# A nanobody against a fungal nitroreductase domain

The target was a nitroreductase domain-containing protein from Dothideomycetes.

Target: MMAYTTPFLDAVAKRRSVYTLTNTSPVSQTRITEIVHEALKYCPTPFNVRSNRCIILYGAEHTALWTHTEEIMPSCAPKDLFNLLVPRIGIFKRAYGTVLFFDDPTTVSNLPDMFKPVFKEFANVHEPASGMLQFVVWTALEAEGLGCNLQHYQPHILPWIRKKYNVPESWTLEAQLVFGEMTEGPGDEPERTYLEESLKVFGGNDATGSS

Starting nanobody, numbered sequentially: EVQLLESGGGLVQPGGSLRLSCAASGFKVRNNEMSWVRQAPGKGPEWVSGILQGLDVAYYADSVQGRFTISRDNSKNTLYLQMNSLRAEDTAVYYCARIRDFDGMIIPLQYLIESRGQGTLVTVSS

This is the structural model for those sequences.
């Protein structure tokens, strides 16, 4: 059991998937927008290509996204499953807002021409950068008292999003973070015990048993 | 330790009723999406009914809509399935299932089941 922690590690430990959300927010839209903007500013991307893109949907725009998602389920899910899926989408629709996370992979082309021989080495770096941004935004919003859950309804919803919000065809949709005020806390805690294989340490100076 | 213990199955005539129970331990039924899944002899699993985590929103497969009612009792940590107007086609082993959080992935039902019980047999025959 960790006896000491920091404000950041406390926020990490407290972050959970929360689904019991309402269409209200204890945090202003201005503040939510500031958090996403600060995350975009400070989260790293390789060579600072700044490949991350976000759209925040509030109110009727948020509702329209999840209404569309609900409507397309018969065309993209087996019939025996969509009765299970549609009520879950209803939870998202009743929440306060959604952050859409995109990458623009064409930002690699903005590197100086001397990097052309190595452009392929950048093919797999934007997804980890998006993962860092998603985690920071999720954690920061929950630290401010919101509940959030992360969804992956791409590729099904991307065509509609492109048309409605004039999203460039080059952008790829990575995730949807649904947020709002919680009526209940998160569900049961997941297994948090680390696997011994997950961390190995070499080169330490602490020789056990030397005293 | 997670356990799901189904009960209430048996032999019943067409048109009859049964009430299934699922006693859960090791987790809170209210904090999880819960479902009933059935498997008839020689067939794959079929999702029957579900209830959302933290909400009393219930939903049903077309084949049972209007005849079956899912509910839960949070004080007893128990899930129920009231089955009315039973038909021969309802004959199956019925399982209580905790459903994974699958976050937008559309995958076969068997991969959505986090845990389930041993099942209770329902036989509908004259």
């Amino acid at each position: 059991m960790m006896a000491y922690t920091t404000p950041f590690l406390d926020a990490v430990a407290k972050r959970r998937s929360v689904y019991t959300l309402t269409n209200t927010s204890p945090v202003s839209q201005t503040r939510i927008t500031e958090i996403v903007h600060e995350a975009l500013k400070y989260c790293p991307t390789p060579f600072n290509v700044r490949s991350n893109r976000c759209i925040i949907l509030y109110g009727a725009e948020h509702t329209a996204l999840w209404t569309h998602t609900e409507e397309i389920m018969p065309s993209c899910a087996p019939k025996d499953l969509f009765n299970l899926l549609v009520p879950r989408i209803g939870i998202f629709k009743r929440a306060y807002g959604t952050v859409l996370f995109f990458d623009d992979p064409t930002t690699v082309s903005n590197l100086p021409d001397m990097f052309k021989p190595v452009f392929k080495e950048f093919a797999n770096v934007h997804e980890p950068a998006s993962g860092m941004l998603q985690f920071v935004v999720w954690t920061a919003l929950e630290a401010e008292g919101l509940g959030c859950n992360l969804q992956h309804y791409q590729p099904h919803i991307l065509p509609w999003i492109r048309k409605k919000y004039n999203v460039p065809e080059s952008w790829t949709l990575e995730a949807q973070l649904v947020f709002g005020e919680m009526t209940e806390g998160p569900g049961d805690e997941p297994e948090r015990t680390y696997l011994e294989e997950s961390l190995k340490v070499f080169g330490g100076n602490d020789a056990t048993g030397s005293s | 330790e997670v356990q799901l213990l189904e009960s209430g199955g048996g032999l019943v005539q067409p048109g009859g009723s049964l009430r299934l129970s699922c006693a859960a331990s090791g987790f809170k039924v209210r904090n999880n999406e819960m479902s009933w899944v059935r498997q008839a002899p020689g067939k794959g699993p079929e999702w029957v009914s579900g209830i959302l985590q933290g909400l009393d929103v219930a939903y049903y497969a077309d084949s049972v809509q209007g005849r079956f009612t899912i509910s839960r009792d949070n004080s007893k940590n128990t899930l129920y399935l009231q089955m009315n107007s039973l038909r021969a086609e309802d004959t199956a082993v019925y399982y209580c299932a905790r459903i994974r959080d699958f976050d937008g992935m559309i995958i076969p039902l068997q991969y959505l089941i986090e845990s389930r019980g041993q099942g209770t047999l329902v036989t509908v025959s004259s």

All structures and binding outcomes here were predicted, not measured.

## CDR1 and the surface around target Y19

The first step changed F to R at position 27, N to I at 31 and Q to F at 53. Binder N31 had hydrogen-bonded to target D188, while the others only grazed the surface. Predicted binding was essentially unaffected, so the start remained the working design. Binder F53 packed against target Y19, perhaps offsetting CDR1's lost hydrogen bonds to D188.

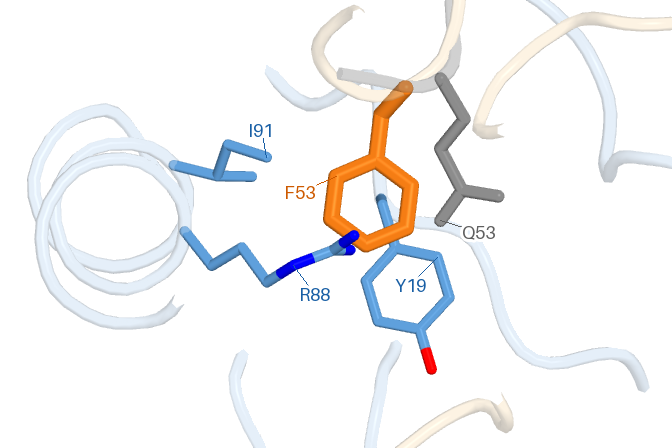
Q to F at position 53 near target Y19, R88 and I91, with the old side chain gray, the new orange and the target blue. In every panel, a dashed line is a polar contact in that particular model; a bond that most other predictions lack is treated as absent in the text.

Next came F to E at position 27, D to Q at 101 and F to R at 102. The originals had touched target D188, Y19 and the L84/L85/R88 patch, respectively. The variant was expected to bind less tightly and was dropped. Binder R102 met target Y19 and R88 but left the leucines, probably trading hydrophobic burial for charge repulsion.

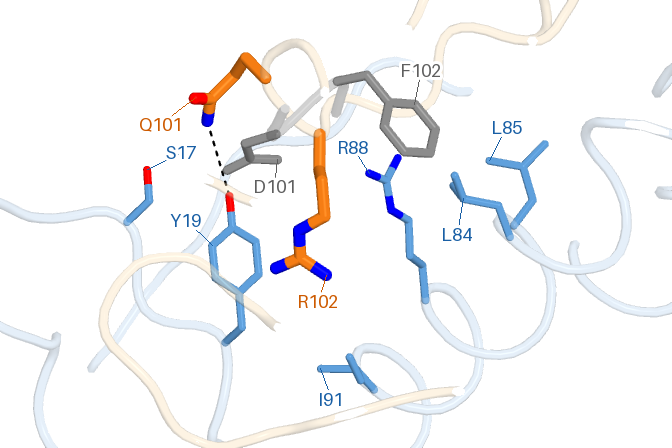
F to R at position 102 and D to Q at 101, near target Y19, L84 and R88.

E to Q at position 33 and D to Y at 101 replaced a salt bridge to target R88 and a contact with Y19. The computed verdict was unfavorable, and neither was kept. Binder Y101 still met target Y19, but position 33 now only hydrogen-bonded to R88, suggesting that negative charge helped here.

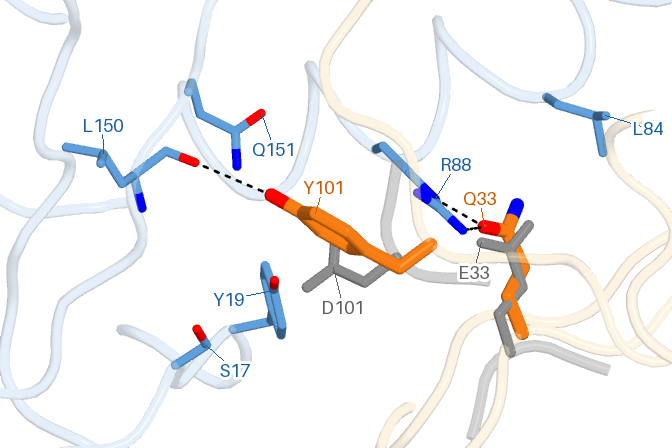
D to Y at position 101 and E to Q at 33, near target Y19 and R88.

## The target's helices and the H152 loop

The following step made K to S at position 28, whose backbone bonded to target D188, and I to F at 106, which lay against target C76, A77 and H156. The pair appeared neutral in the model and was set aside. The D188 bond survived, and the ring additionally reached target M73, P78, L81 and L85 without evident benefit.

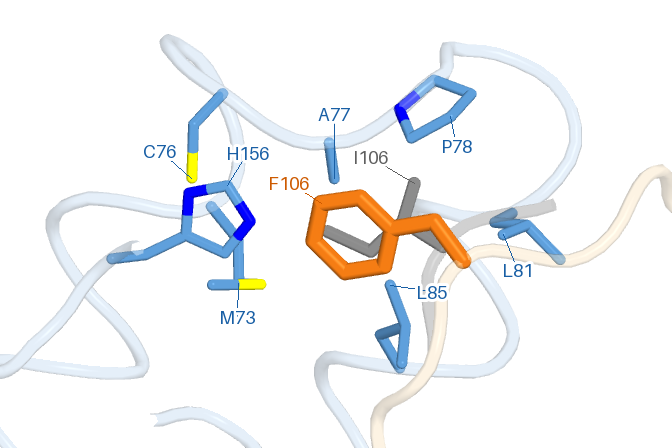
I to F at position 106, among target M73, P78, L85 and H156.

Binder Y59 had covered target L84 and P87, and binder D101 target Y19. Under Y to R at position 59 and D to S at 101, predicted interaction was disfavored, and both were discarded. Serine hydrogen-bonded to Y19, but arginine lost L84, which plausibly preferred an aromatic face.

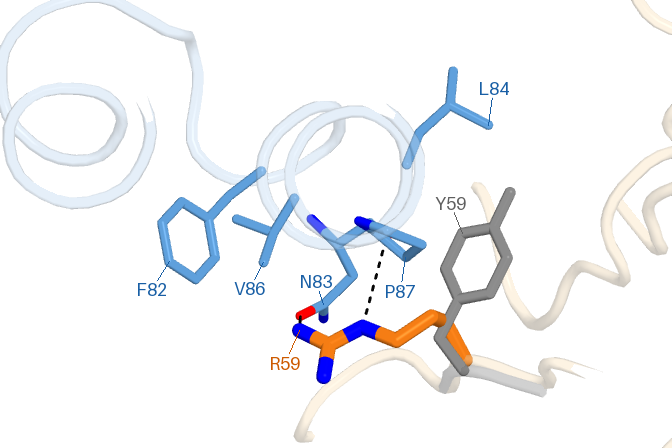
Y to R at position 59, beside target L84 and P87.

Then came Y to F at position 59, D to E at 103 and I to F at 106. Binder D103 had hydrogen-bonded to target Y19 and Q151, and through its backbone to H152. The variant was expected to match the working design, which stayed. The backbone bonds outlasted the side-chain ones, and binder F59 kept target L84 and P87, so the tyrosine hydroxyl seemed dispensable.

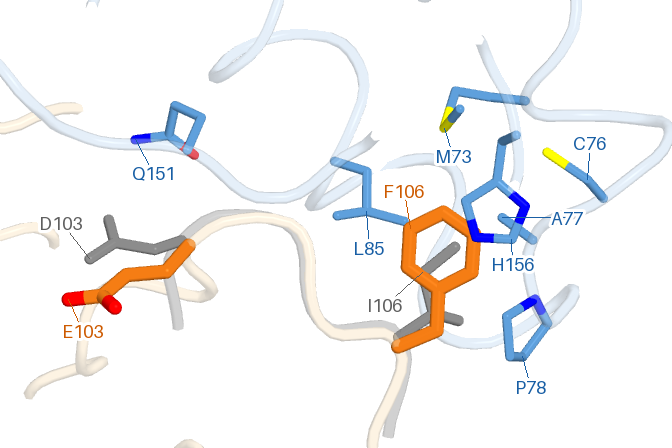
I to F at position 106 and D to E at 103, near target M73, Q151 and H156.

D to S at position 103 altered the same site, alongside V to I at 57, which lacked steady contact, and I to V at 107, which brushed target L81. The modelled verdict was neutral, and nothing was retained. Serine preserved the backbone bonds to target H152, again suggesting that the carboxylate was expendable.

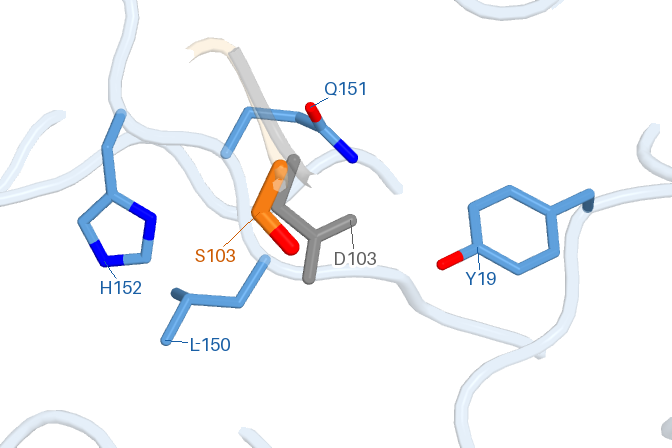
D to S at position 103, beside target Y19, Q151 and H152.

R to S at position 30 and G to S at 104 replaced a salt bridge to target E184 and a glycine skimming target Q151 to Y153. Together they appeared to disfavor predicted binding and were rejected. Binder S104 bonded to target H152, but the bridge and position 103's backbone bonds vanished; either loss could have mattered.

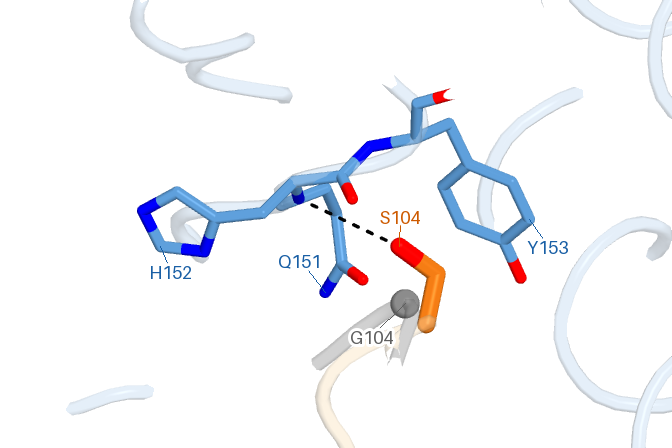
G to S at position 104, against target Q151, H152 and Y153.

Under D to I at position 101 and D to W at 103, both previously touching target Y19, computed binding hardly moved, and the working design stood. Tryptophan packed against target W138, L150 and H152, possibly compensating for losses that included binder R30's salt bridge.

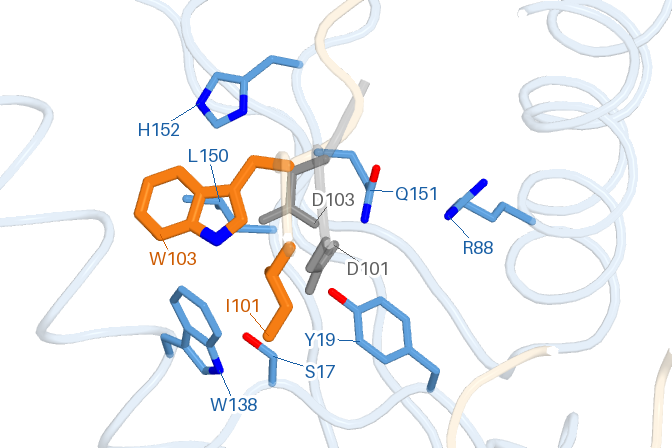
D to W at position 103 and D to I at 101, near target Y19, W138 and L150.

## The target loop from E184 to D188

The next mutations were N to R at position 31, G to Q at 54 and I to L at 99. Asparagine had engaged target G187 and D188, glycine had grazed T20 and E184, and isoleucine had no steady partner. The variant was predicted to bind more tightly and became the working design. Binder Q54 hydrogen-bonded to target E184 and the backbone of G185 and G187, while binder R31 bonded to the backbone of target P186 and D188. Securing this loop probably helped, though no mutation was isolated.

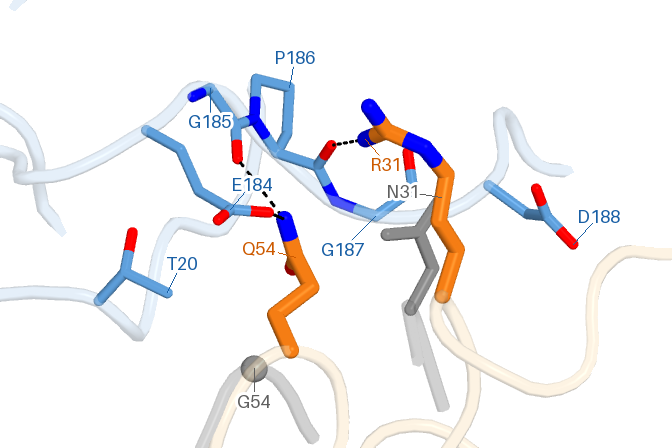
N to R at position 31 and G to Q at 54, along target T20 and E184 to D188.

Q to H at position 54 altered that network's glutamine, together with F to G at 27 and I to S at 107, which had lightly touched target D188 and L81. The predicted verdict was strongly unfavorable, and the variant was abandoned. It could not be placed reliably on the target, so no contacts explained the drop.

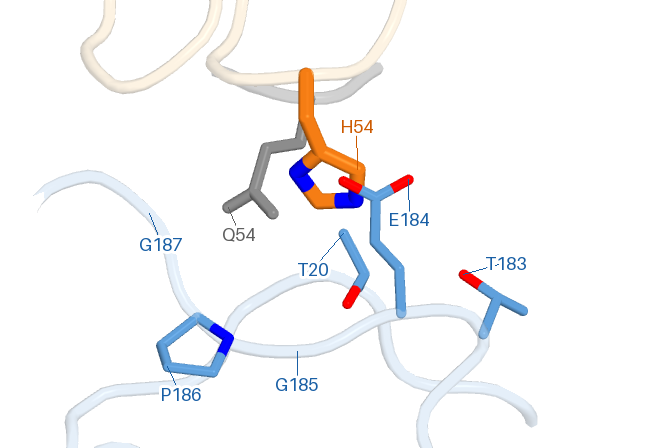
Q to H at position 54, overlaid on the earlier design's pose near target T20 and E184.

## CDR3 and the surface around target P78 and H156

Another step made K to S at position 28, D to S at 103 and M to P at 105. The first two had bonded through their backbones to target D188 and H152; methionine had no lasting contact. The set appeared to favor modelled binding and was carried forward. Those bonds persisted, proline packed against target Y153, and binder F102 gained target Y19 and I91. Both serines had appeared in neutral combinations, making proline the likelier contributor, perhaps by stiffening CDR3.

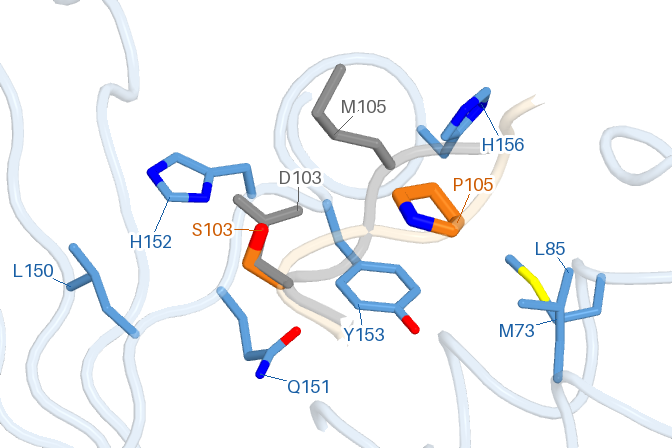
D to S at position 103 and M to P at 105, near target H152 and Y153.

V to I at position 57 and I to H at 106 changed residues that had brushed target P87 and rested against P78 and H156, respectively. Predicted interaction was about the same, so neither was adopted. Histidine hydrogen-bonded to H156 but left P78, apparently an even exchange.

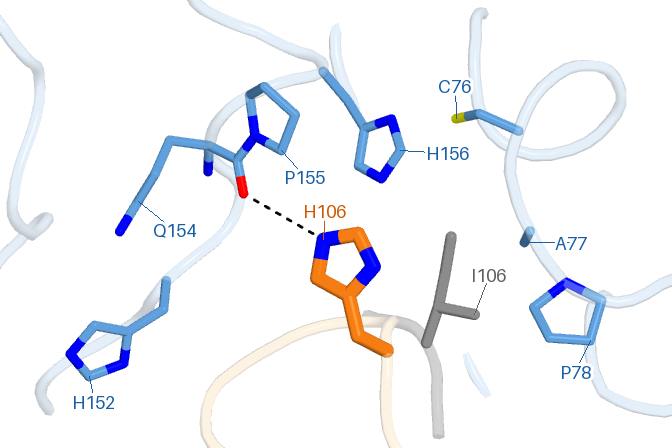
I to H at position 106, near target P78 and H156.

Next were E to D at position 33, I to L at 106 and I to T at 107, previously contacting target R88, P78/H156 and L81, respectively. The variant was expected to bind as well as the working design, which remained. The shorter acid still bridged to R88 and leucine kept P78, likely explaining the tolerance.

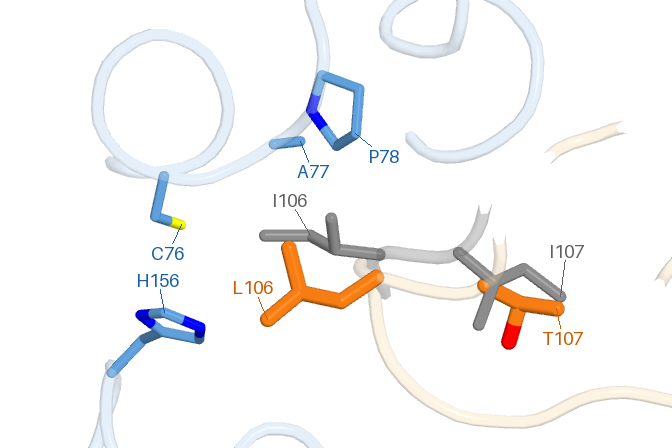
I to L at position 106 and I to T at 107, near target P78 and H156.

I to N at position 106 replaced the same contact with target P78 and H156, alongside P to T at 108, which had no steady partner. The computed verdict was favorable, and both entered the working design. Asparagine made no persistent contact and threonine merely grazed target L81, which explained little. Elsewhere, binder D101 gained bonds to target Y19 and R88, but it had also done so in the preceding neutral step.

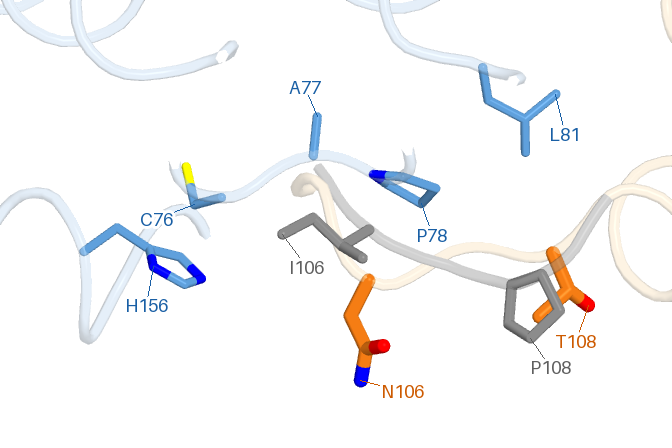
I to N at position 106 and P to T at 108, near target P78, L81 and H156.

Then came Q to G at position 54, S to T at 103 and P to I at 105. The originals had engaged the target's E184 loop, Q151/H152 and the M73/Y153 patch, respectively. The variant was predicted to bind less tightly and was discarded. Threonine and isoleucine added contacts, but glycine gave up glutamine's hydrogen bonds, a plausible cost alongside losing proline's rigidity.

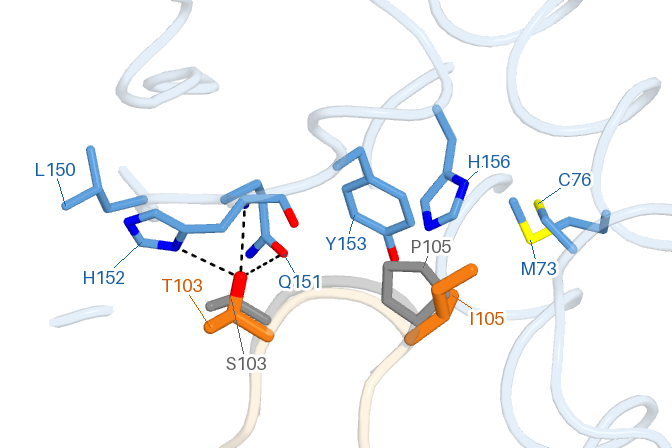
P to I at position 105 and S to T at 103, near target M73, H152 and Y153.

## The whole interface

The best design carried S28, R31, Q54, L99, S103, P105, N106 and T108, and was predicted to bind far better than the start.

Its sequence: EVQLLESGGGLVQPGGSLRLSCAASGFSVRRNEMSWVRQAPGKGPEWVSGILQQLDVAYYADSVQGRFTISRDNSKNTLYLQMNSLRAEDTAVYYCARLRDFSGPNITLQYLIESRGQGTLVTVSS

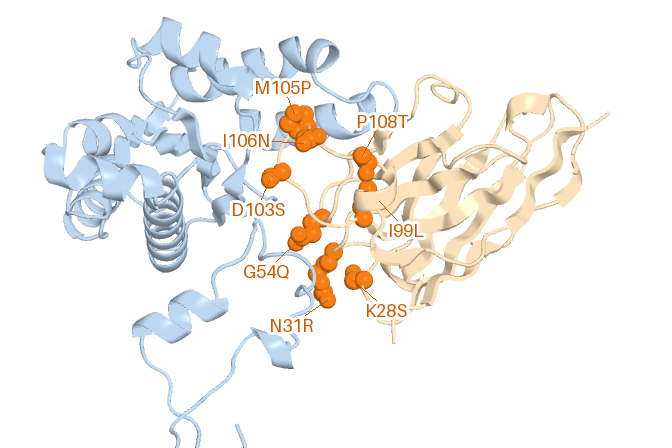
The final complex, with the target pale blue, the binder pale orange and the changed side chains as orange spheres.

The predictions favored polar partners for the target's E184 to D188 loop: binder R30, R31 and Q54. They favored an acid at position 33, long or short, facing target R88, which binder D101 also bridged. Binder aromatics at 47, 59 and 102 and leucines at 52 and 55 covered the target helix around L84, P87 and I91. In CDR3, the preferred combination was serine at 103, glycine at 104 and proline at 105, along target Q151 to Y153, while extra bulk at 106 brought no evident gain.

The predictions argued against arginine at 59 or 102, neutralizing 33, serines at 30 and 104, and replacing binder Q54. Each was tested alongside other mutations, so its individual cost remained an inference.